A nanobody against the Zn-dependent membrane protease YugP

The starting design is a nanobody whose CDR3 loop lies along a strand of YugP, while CDR1, CDR2 and part of the framework meet a target helix. All structures and outcomes here are computed, and none has been tested in the lab.

Target sequence: MKTHNIEIQRVKSMAHDVHGLVHLRVDAVVQTVTNHDDDPSSVISLTEANLRVLQSLIKNQLLELDKRKARSRF

Starting design: QVQLVESGGGSVQPGGSLRLSCVVSGYTGFIYDKGWFRQVPGKGLEWVSGIDEDDDKTYYADSVKGRFTISQDNAKNTVYLQMNSLKPEDTAMYYCAAIIYDPETGEYTFYWGKGTQVTVSS

This is the structural model for those sequences.
């Protein structure tokens, strides 16, 4: 089974689409790995700096989604 | 287009202080969280500090806690980094960063400045 090692080089932006799916845009280096393990996984690797950017993007995106839900109820 | 312009860098002796400023311009929409990163040539990027737009809560890397203070003036679209008790290991290119929401695209985008050099040496 083939999996991927995905090294995030840059975290760029986040948005949600009309179906509610959230998209994260990145620059990455991807290496395909052939695994013989039972239930292998792909790995996403981030530096702490990129993790901090991602944290801020997630926070603001979730705040926006929460605001939309509050308006829709009333 | 969006521009983040740092200033206030320079050379100081150990124990000295510098104040960095960063002005955000050329955007449509809204500026959200802001922060500072630094990079020593040939090394990876290091997160230094962040400040939340909505409540001004501040965050610091362990290596700078107690010495650096982030602040912002949202009326001027400016973020600051007060750096006290500077050490030689603080020598780096310092980059400001901001998340900007564009209502036309619906995207939260992370932008970087061009950097300002800080050098701490005898």
């Amino acid at each position: 089974m083939k999996t991927h090692n995905i090294e995030i080089q840059r975290v760029k932006s986040m948005a949600h689409d009309v179906h509610g799916l959230v998209h994260l845009r990145v620059d990455a280096v991807v290496q395909t790995v052939t695994n013989h393990d039972d239930d292998p996984s792909s790995v996403i690797s981030l530096t702490e700096a990129n993790l901090r950017v991602l944290q801020s993007l997630i926070k603001n995106q979730l705040l926006e989604l929460d605001k939309r839900k509050a308006r829709s109820r009333f | 287009q969006v521009q983040l312009v740092e200033s206030g860098g320079g050379s100081v002796q150990p124990g000295g202080s510098l104040r960095l400023s960063c002005v955000v311009s050329g955007y449509t929409g809204f500026i959200y969280d802001k922060g500072w990163f630094r990079q020593v040539p040939g090394k990876g990027l290091e997160w230094v500090s962040g400040i939340d737009e909505d409540d001004d809560k501040t965050y610091y890397a362990d290596s700078v806690k107690g010495r650096f203070t982030i602040s912002q003036d949202n009326a001027k679209n400016t973020v600051y980094l007060q750096m006290n008790s500077l050490k030689p290991e603080d020598t780096a290119m310092y980059y400001c960063a901001a998340i900007i929401y564009d209502p036309e695209t619906g995207e939260y985008t992370f932008y970087w400045g061009k950097g300002t050099q800080v050098t701490v040496s005898s």

Numbering runs sequentially along each chain, without an antibody scheme. Binder Y108 and F110 form backbone hydrogen bonds with target M14 and K12. On the helix, binder F37, L45 and W47 cover target A49, R52 and V53, while binder D33 and D52 form salt bridges with target K59. Every swap is in the binder, and each design is compared with the parent, the best design so far.

1. Y32 in CDR1 rests on target N60, D33 pairs with target K59, and E107 in CDR3 meets target S13, A15 and R25. Does Y32H+D33Q+E107K compromise predicted binding? Yes, severely, and the model finds no reliable placement for the binder. Removing the acids facing target K59 and R25 may contribute, but no swap can be singled out.

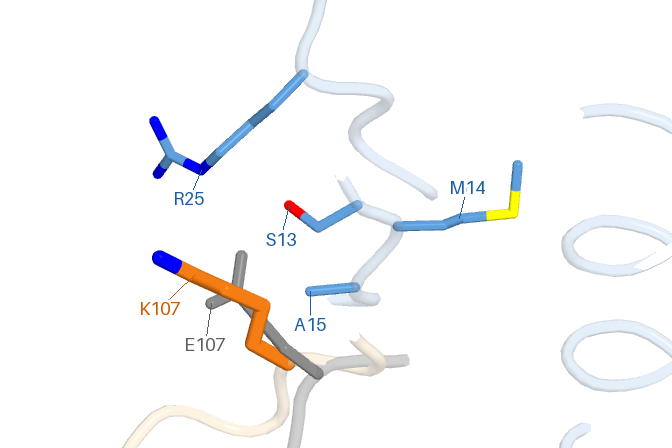
E107K beside target S13, M14, A15 and R25, with the old side chain gray, the new one orange and the target's residues blue. Each close-up shows one of several predicted models, with close polar atoms joined by dashes; only those that persist from model to model count as bonds in the text.

2. F110 in CDR3 leans on target V53. With F110W, would the binder be expected to hold on more firmly? Yes, more firmly, and this becomes the parent. Tryptophan keeps the backbone bond, hydrogen-bonds to the backbone of target V53 and reaches target S56 and L57. Fuller coverage of the helix probably helps in this setting.

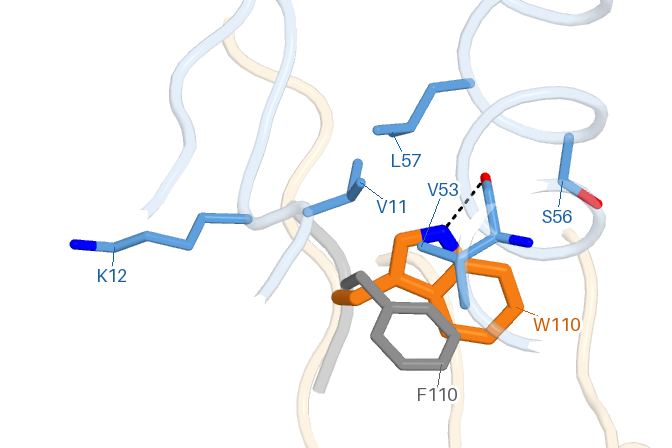
F110W with target V11, K12, V53, S56 and L57.

3. Y32 touches target N60, and I99 in CDR3 sits against target S56 and L57. Does Y32L+I99F reduce predicted affinity? Yes, sharply, leaving no trustworthy model of the complex. A ring at 99 may crowd the helix, though the loss of Y32 could also be responsible.

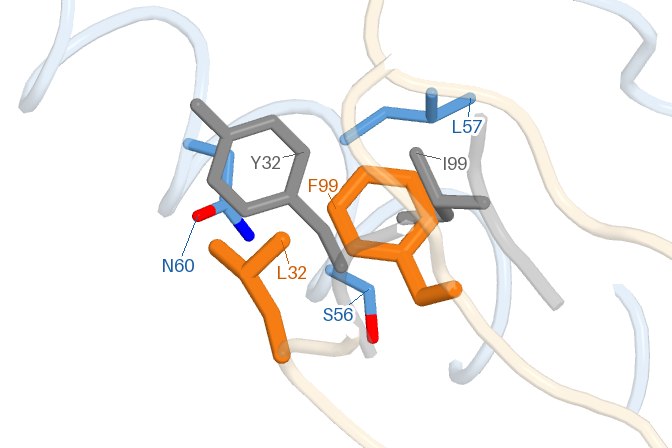
I99F and Y32L with target S56, L57 and N60.

4. D52 in CDR2 pairs with target K59, E107 pairs with target R25, and Y108 in CDR3 hydrogen-bonds to target E64. Is D52Y+E107S+Y108K likely to make the binder stickier? No, it is predicted to be less sticky. K108 forms a salt bridge with target E64, but Y52 merely rests on the lysine and S107 only grazes the strand. The new charge pair apparently cannot offset the other changes.

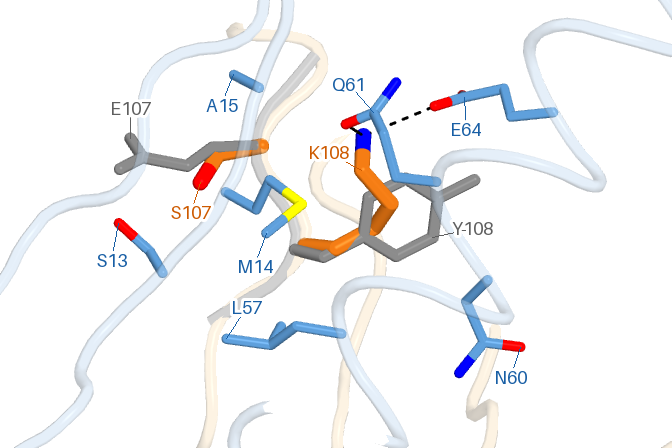
Y108K and E107S with target S13, M14, A15, L57, N60, Q61 and E64.

5. D33 touches target S56, hydrogen-bonds to target N60 and pairs with target K59. Is the D33E variant predicted to bind more strongly than the parent? No, far more weakly. Glutamate keeps the salt bridge and bonds to target S56, but the bond to target N60 goes, as do CDR3's bonds to target S13 and E64. The extra carbon seems to disturb the fit, so charge alone is not enough.

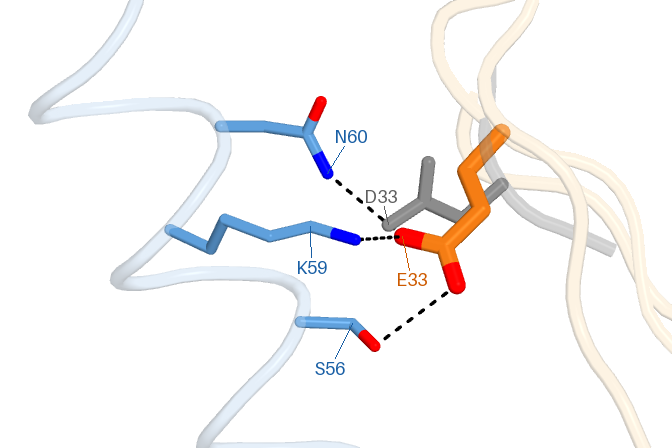
D33E with target S56, K59 and N60.

6. D52 and D54 in CDR2 both pair with target K59, while G106 in CDR3 skims target M14 and A15. Might you tell me whether D52N+D54L+G106T makes a weaker binder in the model? Yes, a weaker one. L54 finds target N60 and L63, and T106 adds little. Binder D55 takes up target K59, but positions 33, 52 and 54 all lose their salt bridges, a plausible cost.

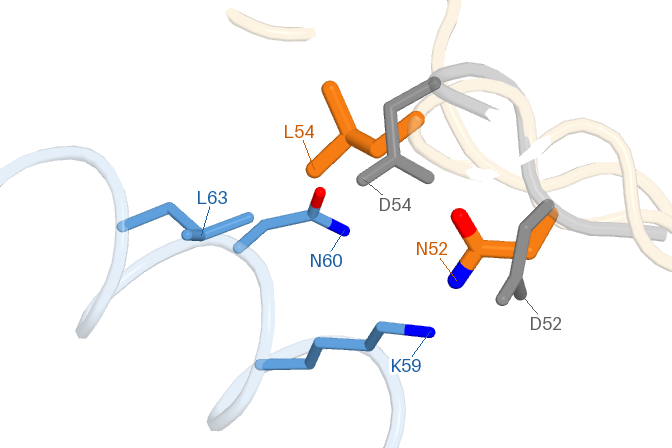
D54L and D52N with target K59, N60 and L63.

7. W110 spans target V53, S56 and L57. Tell me if W110L compromises predicted binding. It does. Leucine keeps the backbone bond to target K12, but on the helix it reaches only target V53, which binder W112 now leaves. In this parent, the lost coverage seems to go uncompensated.

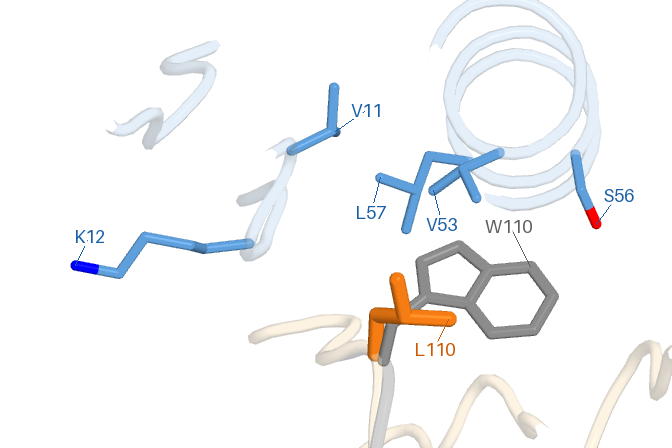
W110L with target V11, K12, V53, S56 and L57.

8. Y32 meets target N60, I99 meets target S56 and L57, and E107 meets target S13, A15 and R25. Would Y32V+I99P+E107T give a firmer predicted hold? No, a much looser one. V32 still touches target N60 and T107 keeps only target A15, while P99 hardly reaches the helix. Proline may also distort CDR3, though its effect is not isolated.

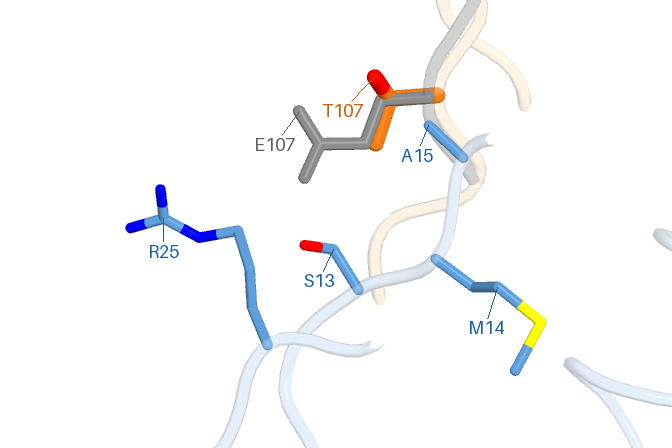
E107T with target S13, M14, A15 and R25.

9. D52 forms a salt bridge with target K59. Does D52V reduce computed affinity? Yes, it reduces it. Valine only brushes the lysine, so the likely cost is giving up a charge pair with nothing gained in this parent.

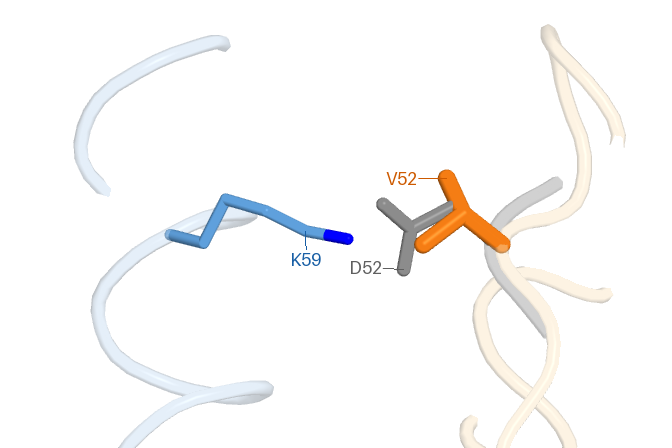
D52V with target K59.

10. D33 and E107 pair with target K59 and R25 respectively, and Y108 lies on target N60 and E64. Is D33L+E107S+Y108L likely to be stickier? No, the prediction is less sticky. L33 and S107 make only glancing contact, and L108 loses target E64. Binder Y32 and Y59 gain hydrogen bonds, which apparently do not repay the losses.

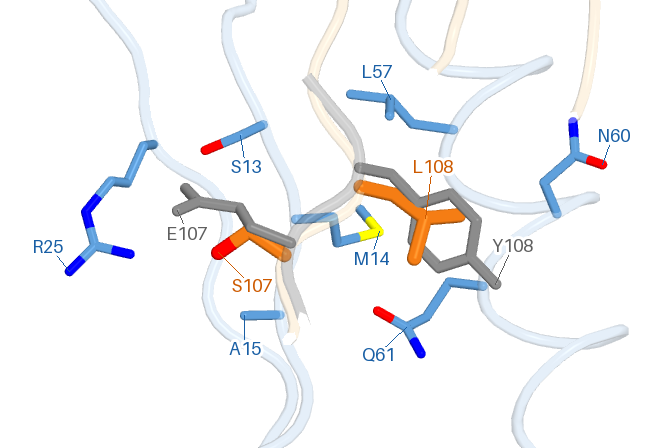
Y108L and E107S with target S13, M14, A15, R25, L57, N60 and Q61.

11. D33 engages target S56, K59 and N60. Is the D33N variant a stronger predicted binder than the parent? No, weaker. Asparagine keeps only the hydrogen bond to target N60. It is nearly the same shape as aspartate, which suggests that the negative charge matters as well as the length.

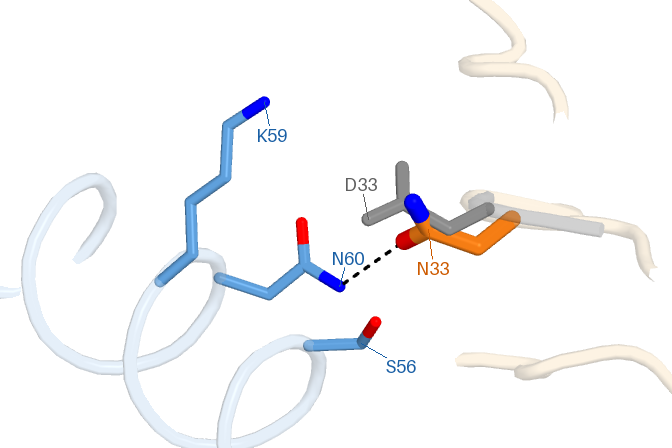
D33N with target S56, K59 and N60.

12. D33 pairs with target K59, I99 lies against target S56 and L57, and T109 in CDR3 touches target S13. I wonder whether D33V+I99Q+T109Y is modelled as a weaker binder? Yes, much weaker. Q99 adds hydrogen bonds to target S56 and N60, and Y109 stays on the strand, but V33 loses the salt bridge. That loss is a likely contributor, given the earlier swaps at 33.

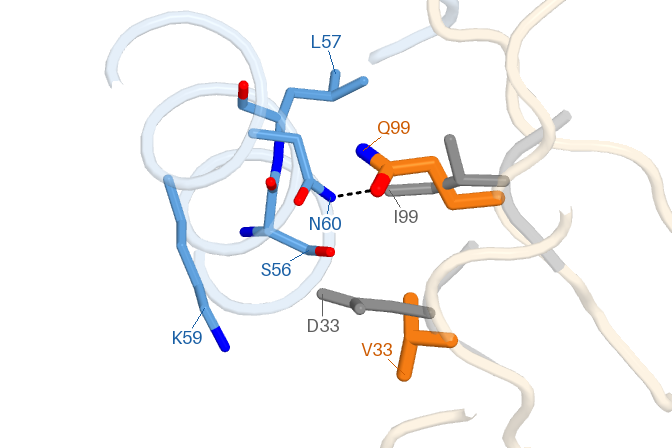
I99Q and D33V with target S56, L57, K59 and N60.

13. F30 in CDR1 has no lasting target contact, Y32 rests on target N60, and E107 meets target S13, A15 and R25. Does F30S+Y32R+E107I compromise predicted binding? It doesn't; it strengthens it, and this becomes the parent. R32 adds a hydrogen bond to target N60, I107 keeps only target A15, and S30 stays clear. The salt bridge to target R25 appears dispensable, but the gain cannot be assigned to one swap.

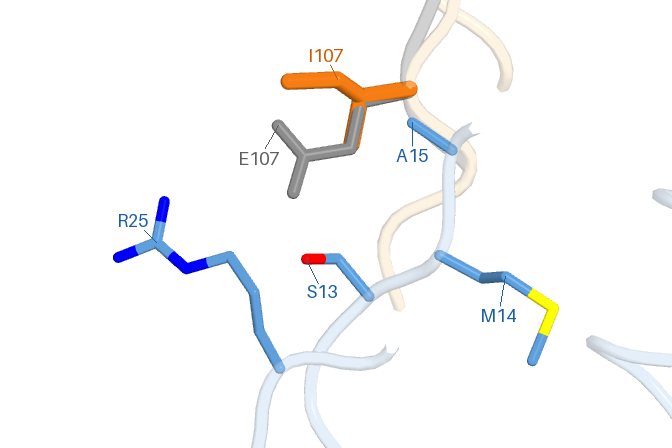
E107I with target S13, M14, A15 and R25.

14. In CDR3, Y101 grazes target E64, Y108 covers target N60, Q61 and E64, and T109 touches target S13. Would Y101N+Y108F+T109I be expected to hold more firmly? No, far less firmly. N101 drifts off the target, while F108 and I109 keep the old contacts. So small a change in contacts does not explain the drop.

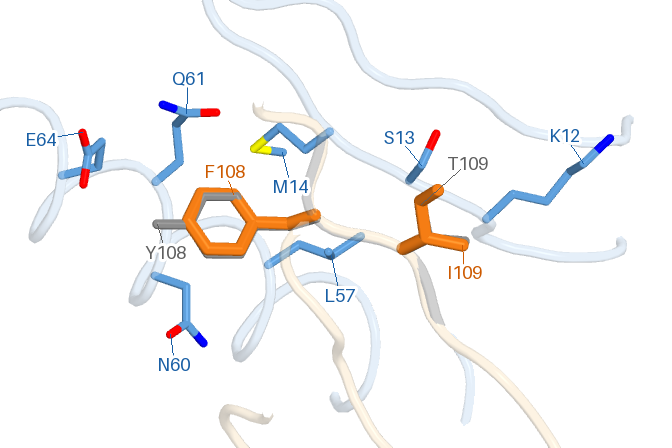
Y108F and T109I with target K12, S13, M14, L57, N60, Q61 and E64.

15. D33 now hydrogen-bonds to target S56 and pairs with target K59. Does D33W reduce predicted affinity? Yes, greatly. Tryptophan leans on the serine but makes neither polar contact, and binder Y108 and W110 lose parts of the helix. A bulky, uncharged ring probably suits this polar spot poorly.

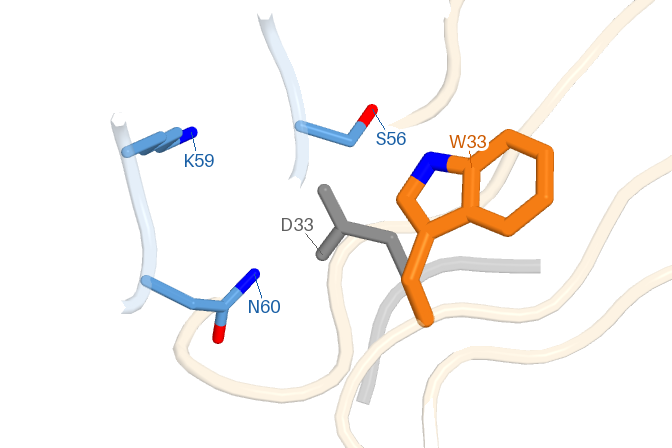
D33W with target S56, K59 and N60.

16. R32 hydrogen-bonds to target N60, and W110 covers target V53, S56 and L57. Is R32H+W110Y likely to be stickier? No, predicted binding is about unchanged, and the parent stays. H32 keeps the hydrogen bond, while Y110 touches only target V53 on the helix. Binder D33 gains a bond to target N60, which may offset the reduced coverage.

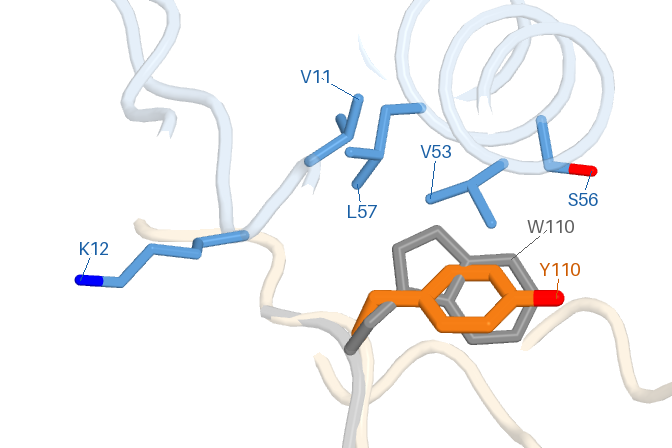
W110Y with target V11, K12, V53, S56 and L57.

17. Y108 lies over target N60, Q61 and E64, and W110 over target V53, S56 and L57. Is the Y108F+W110A variant a stronger predicted binder than the parent? Yes, stronger, and it becomes the parent. F108 keeps its contacts, and A110 retains only the backbone bond to target K12. Binder Y101 settles on target E64 and D33 bonds to target N60, though R32 loses that bond and nears the like-charged target K67. The loop may seat differently without the tryptophan, but the contacts do not clearly explain the gain.

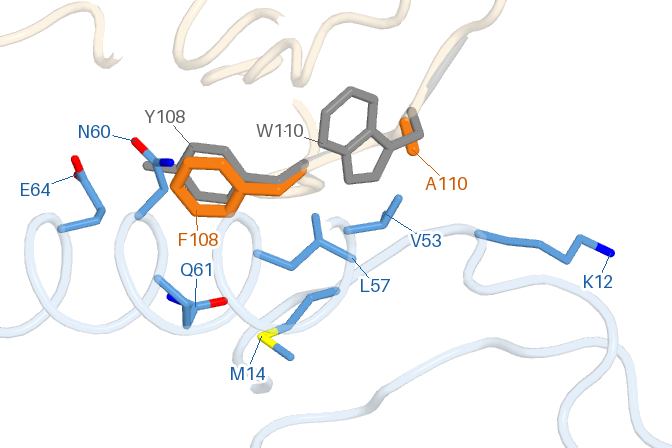
Y108F and W110A with target K12, M14, V53, L57, N60, Q61 and E64.

18. D33 engages target S56, K59 and N60, F108 covers target N60, Q61 and E64, and T109 touches target S13. Could you tell me whether D33K+F108L+T109V weakens predicted binding? Yes, it does. K33 keeps only a bond to target S56, V109 stays on the strand, and L108 loses target E64, which binder R32 now pairs with. Placing a positive charge near target K59 is a likely contributor.

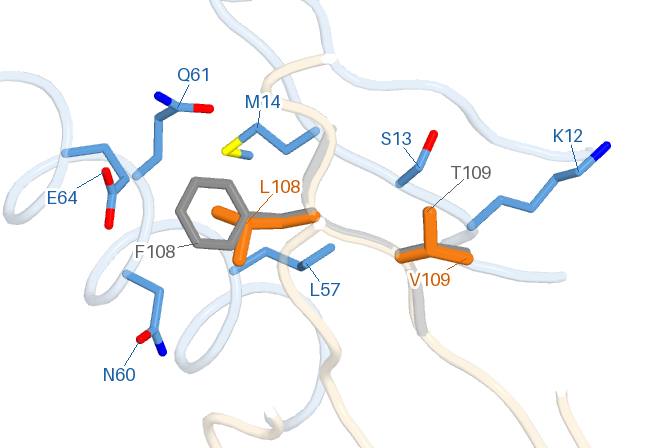
F108L and T109V with target K12, S13, M14, L57, N60, Q61 and E64.

19. D52 still pairs with target K59. Tell me if D52Y compromises predicted binding. No, it is about intact, and the parent stays. Tyrosine only skims target Q55 and K59, while binder D54 gains contact with target L63. Unlike valine in the earlier parent, it is tolerated, so the need for this salt bridge seems to depend on the replacement or its surroundings.

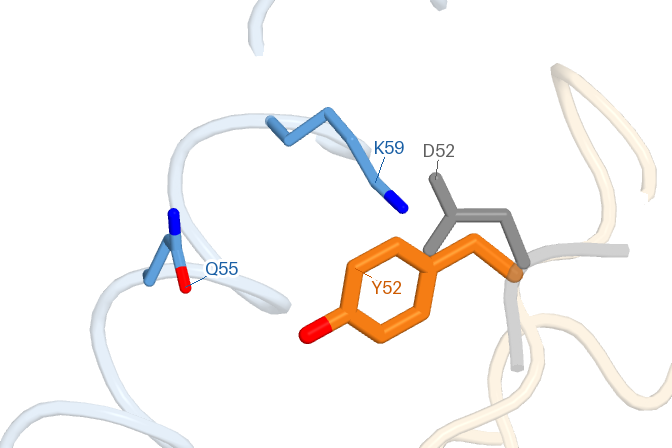
D52Y with target Q55 and K59.

The best overall is design 17, which carries F30S+Y32R+E107I+Y108F+W110A. It is predicted to bind far better than the start, with a confidently modelled interface.

Final design: QVQLVESGGGSVQPGGSLRLSCVVSGYTGSIRDKGWFRQVPGKGLEWVSGIDEDDDKTYYADSVKGRFTISQDNAKNTVYLQMNSLKPEDTAMYYCAAIIYDPETGIFTAYWGKGTQVTVSS

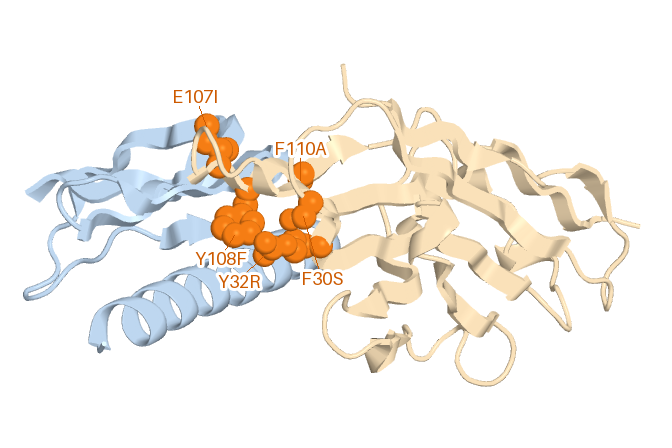
The whole final complex, with the target pale blue, the binder pale orange and side chains that differ from the start as orange spheres.

The predictions favor a binder whose backbone at 108 and 110 pairs with target M14 and K12, with an aromatic ring at 108 across target N60, Q61 and E64. Above all, they favor aspartate at 33, short and negative, among target S56, K59 and N60. The best design also keeps I99 on target L57, Y101 by target E64 and R68, T109 on target S13, and hydrophobic framework residues F37, L45, W47 and W112 over target A49, R52 and V53, though none of these is tested alone.

There is more freedom elsewhere. Position 32 accepts arginine or histidine beside target N60, 107 can be hydrophobic beside target A15, and 52 takes aspartate or, in the final setting, tyrosine. Position 110 depends on context, with tryptophan helping alone and alanine doing well alongside F108. The predictions discourage any tested replacement of D33, valine at 52 and leucine at 110. They also urge caution at 99, since every design that changes it fares far worse.